# Antibody mutations against a viral glutaredoxin domain

An arginine on a helix of the target meets both chains of this antibody Fv, with two phenylalanines and a glutamate gathered around it. The target is a glutaredoxin domain-containing protein from an unclassified Autographiviridae virus. All structures and binding changes here come from computation, not from observation.

Target: MNVFTVITSDSCGWCHKAMDLLKDAGLDYRIIPIGNKPWLKTTLSMADISTVPQVFRPDGELIGGYEQLRVYLGRH

Starting antibody: VH: QVQLQQWGAGLLKPSETLSLTCAVYGGSSSSYFDSWIRQPPGKGLEWIGEITRRGSTVYNPSLKSRVTISVDTSKNQFSLKLSSVTAADTAVYYCARTEFKIRKFEEQNWGQGTLVTVSS VL: DVVMTQSPLSLPVTPGEPASISCRSSQSLLYSDGKYVLDWYLQKPGQSPQLLIYLASKRASGVPDRFSGSGSGTDFTLKISRVEAEDVGVYYCMQALKFPFTFGQGTKVEIK

Here is the predicted structure of the unmutated complex.
């Protein structure tokens, strides 16, 4: 499936901006709220990632946050 | 053929609010970033910020306390407001639309520019 | 902010001769896909800026092949293989990797 993944938190303005950007590009995405998922927070921390949003390509490669997504979309 | 037309008042007094509008004609409307850039007379270019179709903004931190970029998608227009102007805000202001297409290169089109003079 | 520094700031040229403009960034412009997010613009006299080169080396639509871009890391170059009269104006490099997007100071190219 050609579905992006967005790791989000509650009340995250940049997360909403990232999702809007994916919508504008016509890209399907799913959301994984980090909320009360300590395993996910720990996993991201092990990869030295401490912020949301985090956007992944359908193949699992990390794009990053909004800034990296902005660059990713404008370069194809 | 995509064309951008911009308008707004070109002469302001200090402390007034700069207000410019940019309309986009022709071309695709599905995926783009709309931006404002300014150029003081005889000087270089400064990126002010951008807005998406859904209203998401990113502003240059140097201006963000005074700048608002807005969109009206029903008219295919976007606007710039810059509050509390001073002589340092005298510049030609440009609007631009950058269309992005997955698996194709970017296309970018600029408005004609509007000189805004802030009297001292 | 990423600071972009151009040289020279003024470049008088003779038609038919090559020209070269340098741009340096205060930090690497490398994106994770191995490409450099560096654009070149030309602002002809009395006109709005127009995109010439994107991703350091790719020509925008309609740009003649006498324009070429190269470079990596923090050092980038725009070359015009044979300058023509319509090439006069101010050339700007710009980085679009990190907010805010920033321009170099400009290089004024004029016929001597």
């Amino acid at each position: 499936m050609n579905v992006f993944t967005v790791i989000t938190s509650d009340s995250c303005g940049w997360c909403h901006k990232a999702m809007d950007l994916l919508k504008d590009a016509g890209l399907d995405y799913r959301i994984i709220p980090i909320g009360n998922k300590p395993w996910l927070k720990t996993t991201l921390s092990m990869a030295d990632i401490s912020t949301v949003p985090q956007v992944f390509r359908p193949d699992g490669e990390l794009i990053g946050g909004y800034e990296q997504l902005r660059v990713y979309l404008g370069r194809h | 053929q995509v064309q951008l037309q911009q308008w707004g008042a070109g002469l302001l007094k200090p402390s007034e609010t700069l207000s410019l509008t940019c309309a986009v004609y022709g071309g695709s409307s599905s995926s783009y970033f709309d931006s404002w850039i300014r150029q003081p007379p005889g000087k270089g270019l400064e990126w002010i910020g951008e807005i998406t179709r859904r209203g998401s903004t990113v502003y240059n931190p140097s201006l963000k306390s005074r700048v608002t970029i807005s969109v009206d998608t029903s008219k295919n227009q976007f606007s710039l407001k810059l509050s509390s102007v001073t002589a340092a805000d005298t510049a030609v202001y440009y609007c631009a639309r950058t269309e992005f297409k997955i698996r194709k290169f970017e296309e970018q089109n600029w408005g004609q520019g509007t000189l805004v003079t802030v009297s001292s | 902010d990423v600071v972009m520094t151009q040289s020279p700031l003024s470049l008088p040229v003779t038609p038919g001769e090559p020209a070269s403009i340098s741009c340096r960034s205060s930090q690497s412009l490398l994106y994770s896909d191995g490409k450099y997010v560096l654009d070149w613009y030309l602002q002809k006299p009395g006109q709005s800026p127009q995109l010439l080169i994107y991703l350091a080396s790719k020509r925008a639509s309609g740009v003649p092949d006498r324009f070429s871009g190269s470079g990596s890391g923090t050092d980038f170059t725009l070359k015009i293989s044979r300058v023509e009269a319509e090439d006069v104006g101010v050339y700007y490099c710009m980085q679009a990797l990190k907010f805010p997007f920033t321009f170099g100071q400009g290089t004024k190219v004029e016929i001597k």

Antibody residues carry H: for the heavy chain or L: for the light, numbered sequentially along each. Residues without a prefix, such as that arginine, R70, are the target's. Each mutant is made from and compared with the current lead.

## L:Y31F

L:Y31, in CDR-L1, packs against Q68, V71, Y72 and R75 and hydrogen-bonds to the Q68 backbone. Judge L:Y31F: does binding drop?

Prediction: No, it climbs, and this mutant becomes the current lead. The ring gives up the hydrogen bond and R75 but keeps its other neighbours, while L:V37 gains contact with V71. This largely nonpolar patch probably suits a ring with no hydroxyl to strip of water.

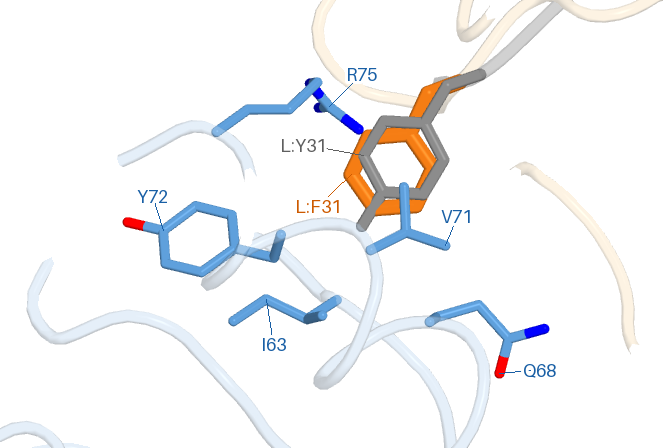
L:Y31F beside I63, Q68, V71, Y72 and R75, with the old side chain gray, the new one orange and target residues blue. The close-ups each come from a single predicted structure, whose polar contacts are dashed; some don't hold up in repeat predictions, and the text doesn't count them.

## H:S30Y

H:S30, in CDR-H1, only grazes D24. Is H:S30Y a gain or a loss for binding?

Prediction: Seemingly neither, so the current lead stays. The tyrosine finds no lasting partner, and H:R54 loses its salt bridge to D24 at no evident net cost.

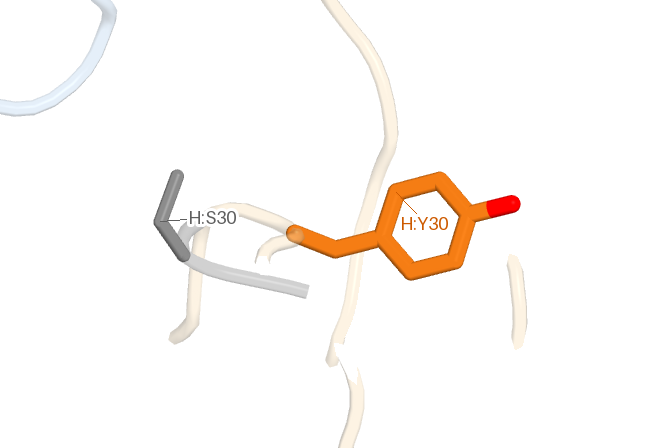
H:S30Y, with the old binder overlaid on the new pose and no target residue near enough to draw.

## H:E50S

H:E50, in CDR-H2, lies against R70 and forms a salt bridge with it. Can H:E50S be regarded as beneficial?

Prediction: No, it is severely detrimental and is discarded. The complex cannot be modelled reliably, so its contacts are unknown. Serine is short and neutral, and likely leaves the enclosed arginine without a countercharge.

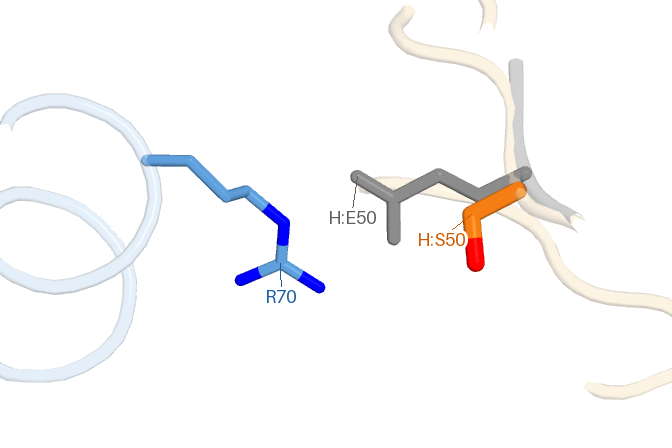
H:E50S beside R70, with the mutant overlaid on the earlier design's pose.

## H:V58Y + L:L55N + L:L97E

H:V58 in CDR-H2 rests on W14 and Y66, L:L55 in CDR-L2 rests on R75, and L:L97 in CDR-L3 brushes E67 and V71. Does binding drop with H:V58Y + L:L55N + L:L97E?

Prediction: Yes, it drops, and none is kept. H:Y58 adds a hydrogen bond to E67, but L:N55 scarcely reaches R75 and the H:T57 backbone loses its bond to K17. L:E97 may also be unwelcome near acidic E67, though the blame cannot be divided.

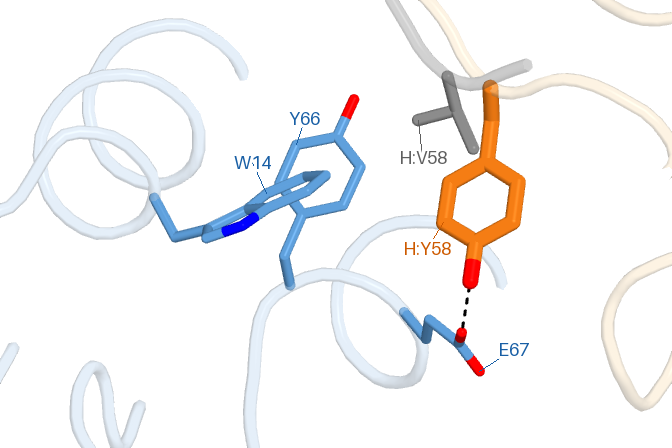
H:V58Y beside W14, Y66 and E67.

## H:S31Y + H:R53H + L:F99W

H:S31 in CDR-H1 hydrogen-bonds to the D24 backbone, and H:R53 in CDR-H2 pairs with that residue's charge. L:F99 in CDR-L3 lies against Y66, E67 and R70. Is H:S31Y + H:R53H + L:F99W a gain or a loss?

Prediction: Seemingly a loss, so the set is dropped. H:Y31 reaches A25 and L73, and L:W99 keeps the old contacts, but H:H53 forms no salt bridge. H:E50's packing against R70 and H:T57's bond to K17 also go, perhaps because larger rings shift the fit.

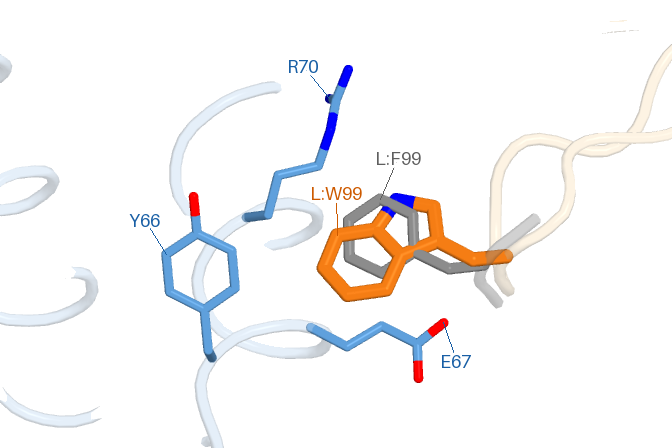
L:F99W beside Y66, E67 and R70.

## H:S31A

The H:S31 hydroxyl bonds to the D24 backbone. Does H:S31A help engage the target?

Prediction: No, it is inconsequential and is not kept. Alanine merely skims D24 and A25, and H:R53 loses its salt bridge, suggesting that neither polar link is essential.

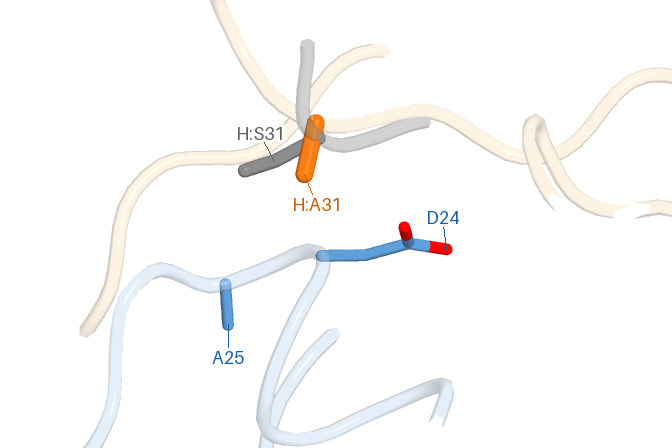
H:S31A beside D24 and A25.

## H:E99P

H:E99, in CDR-H3, has no stable contact with the target. Judge H:E99P: does binding fall?

Prediction: No, it rises, making this the current lead. Proline makes no stable contact either, and H:F100 loses touch with G74, so contacts do not explain the gain. Proline may stiffen the loop in a useful shape.

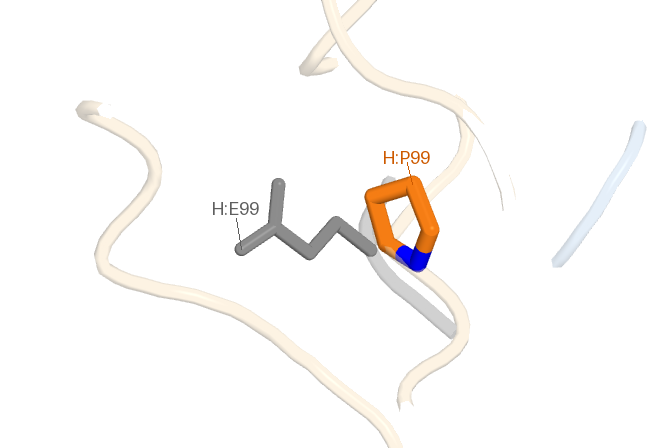
H:E99P, with no target residue near enough to draw.

## H:E107D

H:E107, further along CDR-H3, also lacks a regular partner on the target. Would you call H:E107D a gain or a loss?

Prediction: Seemingly a wash, and it is left behind. Aspartate keeps the charge on a shorter side chain and likewise stays off the target.

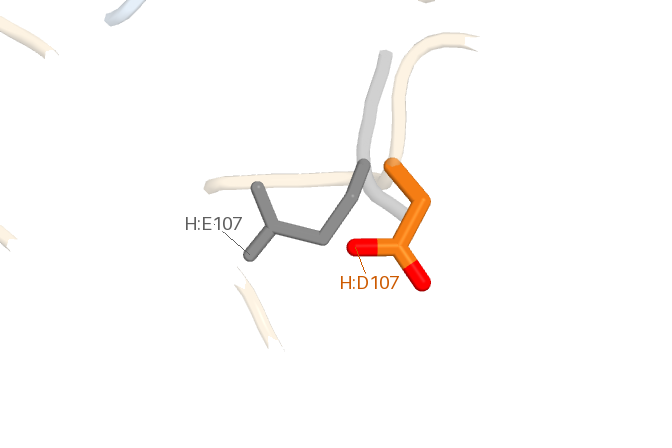
H:E107D, with no target residue in drawing range.

## H:F105L

H:F105, in CDR-H3, makes no persistent target contact. Can H:F105L be counted as beneficial?

Prediction: No, it makes little difference, and the current lead stands. Leucine stays out of contact too, though framework residue L:Y54 now meets H76. The ring appears dispensable here.

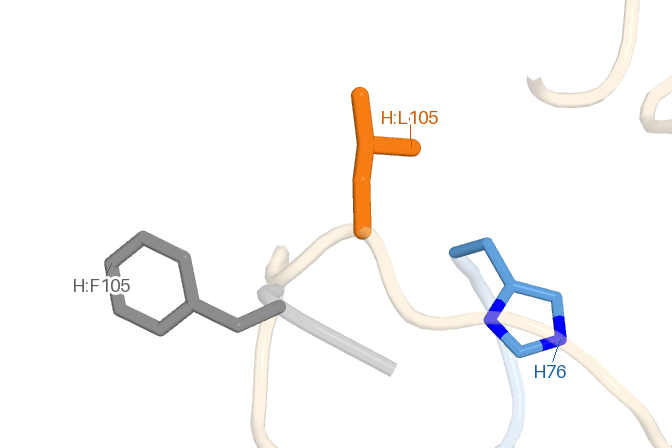
H:F105L and H76, with the old binder overlaid on the new pose.

## H:S56W

H:S56, in CDR-H2, sits against K17. Does binding weaken with H:S56W?

Prediction: Yes, it weakens, and serine stays. Tryptophan keeps K17 and adds packing and a hydrogen bond with D20, but H:R53 loses its salt bridge to D24 and H:R54 its packing against K23. The bulk may nudge the loop out of place.

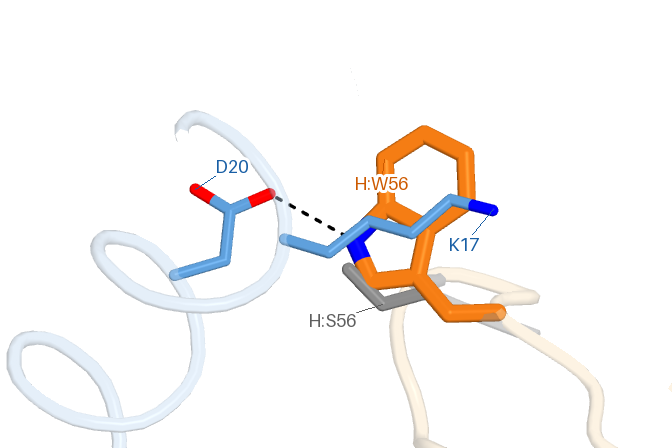
H:S56W beside K17 and D20.

## H:F33H

H:F33, in CDR-H1, spans L21 and R70. Is H:F33H a gain or a loss?

Prediction: Seemingly a loss, and it is set aside. Histidine retains R70 but loses L21. A smaller, more polar ring is probably a poorer cover for the leucine.

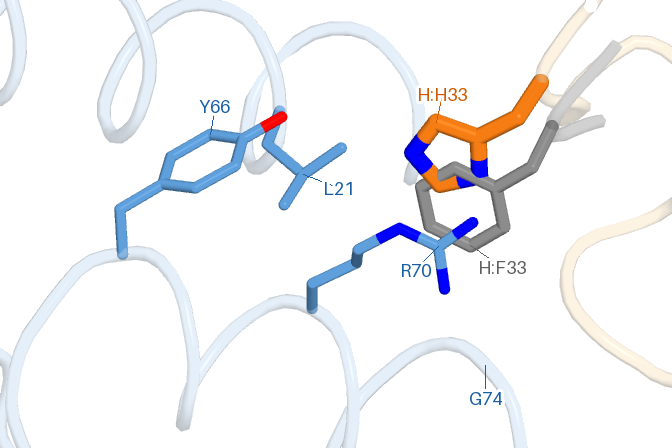
H:F33H with L21, Y66, R70 and G74.

## L:D33E

In the current lead, L:D33 of CDR-L1 touches and hydrogen-bonds to H76. Is L:D33E beneficial?

Prediction: No, it is about neutral and is not adopted. Glutamate loses hold of H76, while H:R54 gains a salt bridge to D20. The bond to the target's last residue may be worth little, or may be offset.

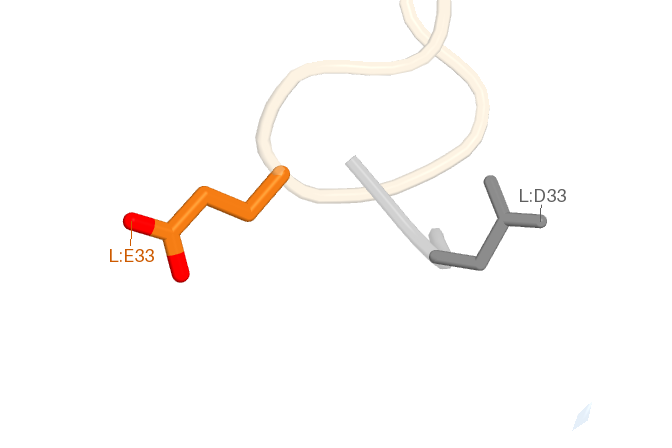
L:D33E, with the old binder overlaid on the new pose and no target residue near enough to draw.

## H:R53P + L:F31H + L:F101N

H:R53 forms a salt bridge with D24, L:F31 covers Q68, V71 and Y72, and L:F101 in CDR-L3 flanks R70. Judge H:R53P + L:F31H + L:F101N: does binding drop?

Prediction: Yes, it drops, and the current lead is unchanged. H:P53 touches D24 without the charge, L:H31 restores a hydrogen bond to the Q68 backbone, and L:N101 hardly reaches R70. Replacing both phenylalanines with polar residues is a plausible cause, but no mutation is isolated.

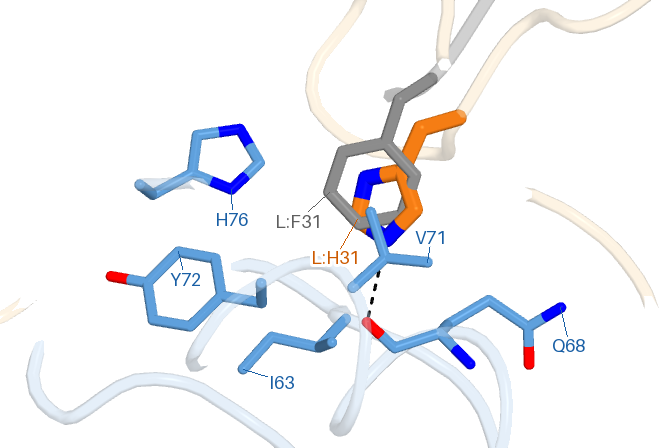
L:F31H with I63, Q68, V71, Y72 and H76.

## H:S31F + H:I102V + L:D33K

H:S31 bonds to the D24 backbone, H:I102 in CDR-H3 grazes A25, and L:D33 bonds to H76. Is H:S31F + H:I102V + L:D33K a gain or a loss?

Prediction: Seemingly neither, and none carries forward. H:F31 spreads over L21, D24, A25 and L73, and H:V102 settles against A25. However, L:K33 finds no partner and H:F100 loses A25, so gains and losses may cancel.

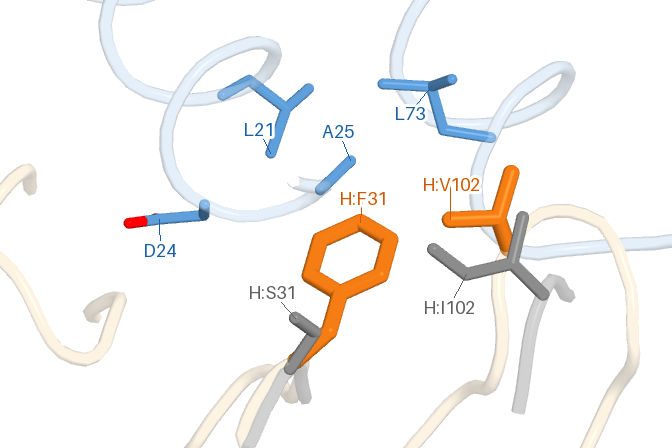
H:S31F + H:I102V beside L21, D24, A25 and L73.

## H:S29L + H:T52I + H:Q108E

H:T52, in CDR-H2, lightly touches L21, D24 and Y66, while H:S29 in CDR-H1 and H:Q108 in CDR-H3 have no steady target partners. Can H:S29L + H:T52I + H:Q108E be regarded as beneficial?

Prediction: Yes, it is beneficial, and all three enter the current lead. H:I52 packs against D20, L21 and D24, although H:R53 loses its salt bridge. H:L29 and H:E108 stay off the target. Better nonpolar filling beside L21 is a plausible reason, but no mutation can be credited alone.

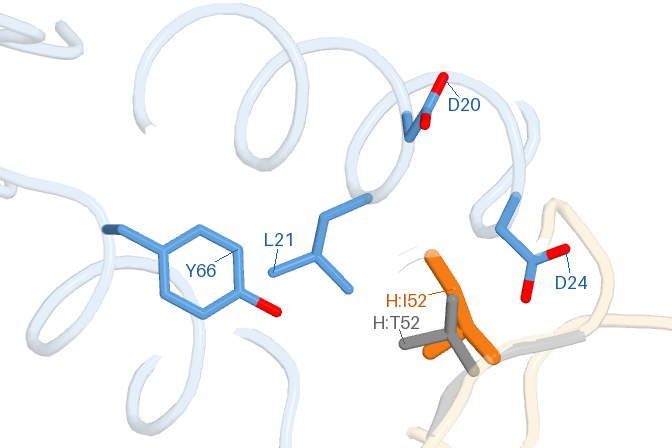
H:T52I with D20, L21, D24 and Y66.

## H:S56K

H:S56 now hydrogen-bonds to D20 as well as touching K17. Does binding decline with H:S56K?

Prediction: Yes, it declines, and the mutant is discarded. Lysine reaches H16 and forms a salt bridge with D20, yet also brings positive charge next to K17. Since tryptophan is also unfavorable, size may be the shared problem.

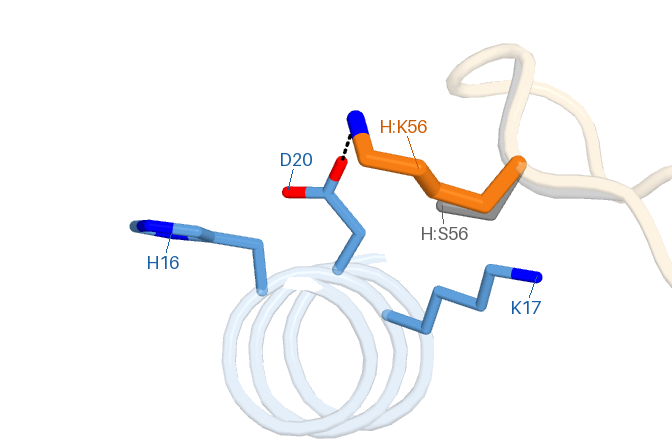
H:S56K beside H16, K17 and D20.

## H:R103N

H:R103, in CDR-H3, has no consistent target contact. Would you call H:R103N a gain or a loss?

Prediction: Seemingly a wash, so arginine remains. Asparagine finds no partner either, and the bonds to D24 rearrange with little net effect. This charge seems unnecessary.

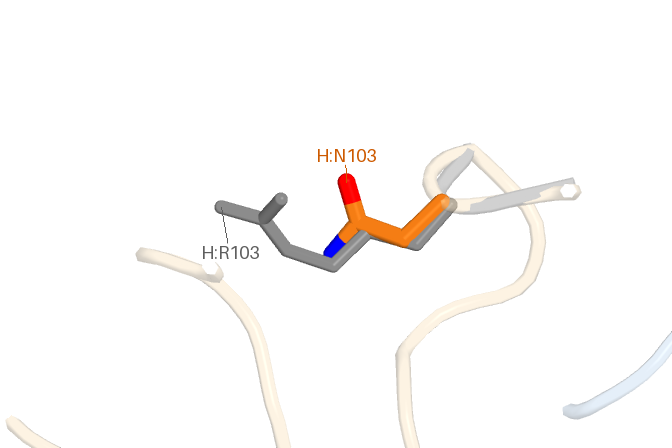
H:R103N, with no target residue near enough to draw.

## H:E106D

H:E106, also in CDR-H3, holds no lasting contact with the target. Does H:E106D improve engagement?

Prediction: No, it is inconsequential and is not retained. Aspartate preserves the charge and stays unengaged, while H:K101 picks up contact with R75 to no clear benefit.

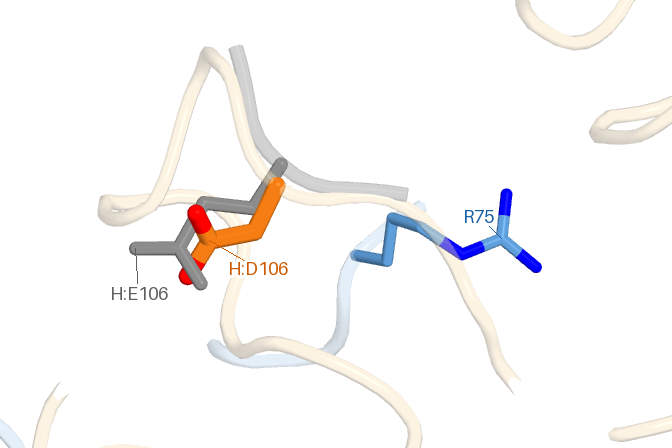
H:E106D with R75.

## The resulting design

The best design carries L:Y31F + H:E99P + H:S29L + H:T52I + H:Q108E. It is predicted to bind far better than the starting antibody, with a confidently modelled interface.

Final antibody: VH: QVQLQQWGAGLLKPSETLSLTCAVYGGSLSSYFDSWIRQPPGKGLEWIGEIIRRGSTVYNPSLKSRVTISVDTSKNQFSLKLSSVTAADTAVYYCARTPFKIRKFEEENWGQGTLVTVSS VL: DVVMTQSPLSLPVTPGEPASISCRSSQSLLFSDGKYVLDWYLQKPGQSPQLLIYLASKRASGVPDRFSGSGSGTDFTLKISRVEAEDVGVYYCMQALKFPFTFGQGTKVEIK

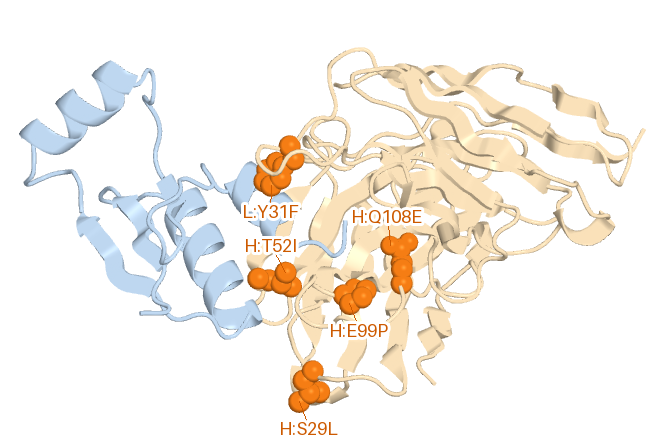
The final complex, with the target pale blue, the binder pale orange and side chains that differ from the start as orange spheres.

## What does this target want from a binder?

The predictions favor an acid at H:50 to pair with R70, surrounded by the rings of H:F33, L:F99 and L:F101. The single mutants support H:E50 most strongly, followed by H:F33.

They also favor nonpolar cover on either side: L:F31 on Q68, V71 and Y72, and H:F33 on L21, joined by H:I52, which is tested only in combination. In the final model, H:V58 covers W14 and Y66, and H:F100 covers L21, A25 and L73. Proline is preferred over glutamate at H:99, despite making no steady contact.

The predictions argue against removing the countercharge to R70, making H:33 polar, or replacing the small H:S56 with a bulky or long residue. Extra hydrogen bonds and salt bridges around the rim do not reliably improve computed binding, and neither do the tested swaps at H:103 and H:105 to H:107.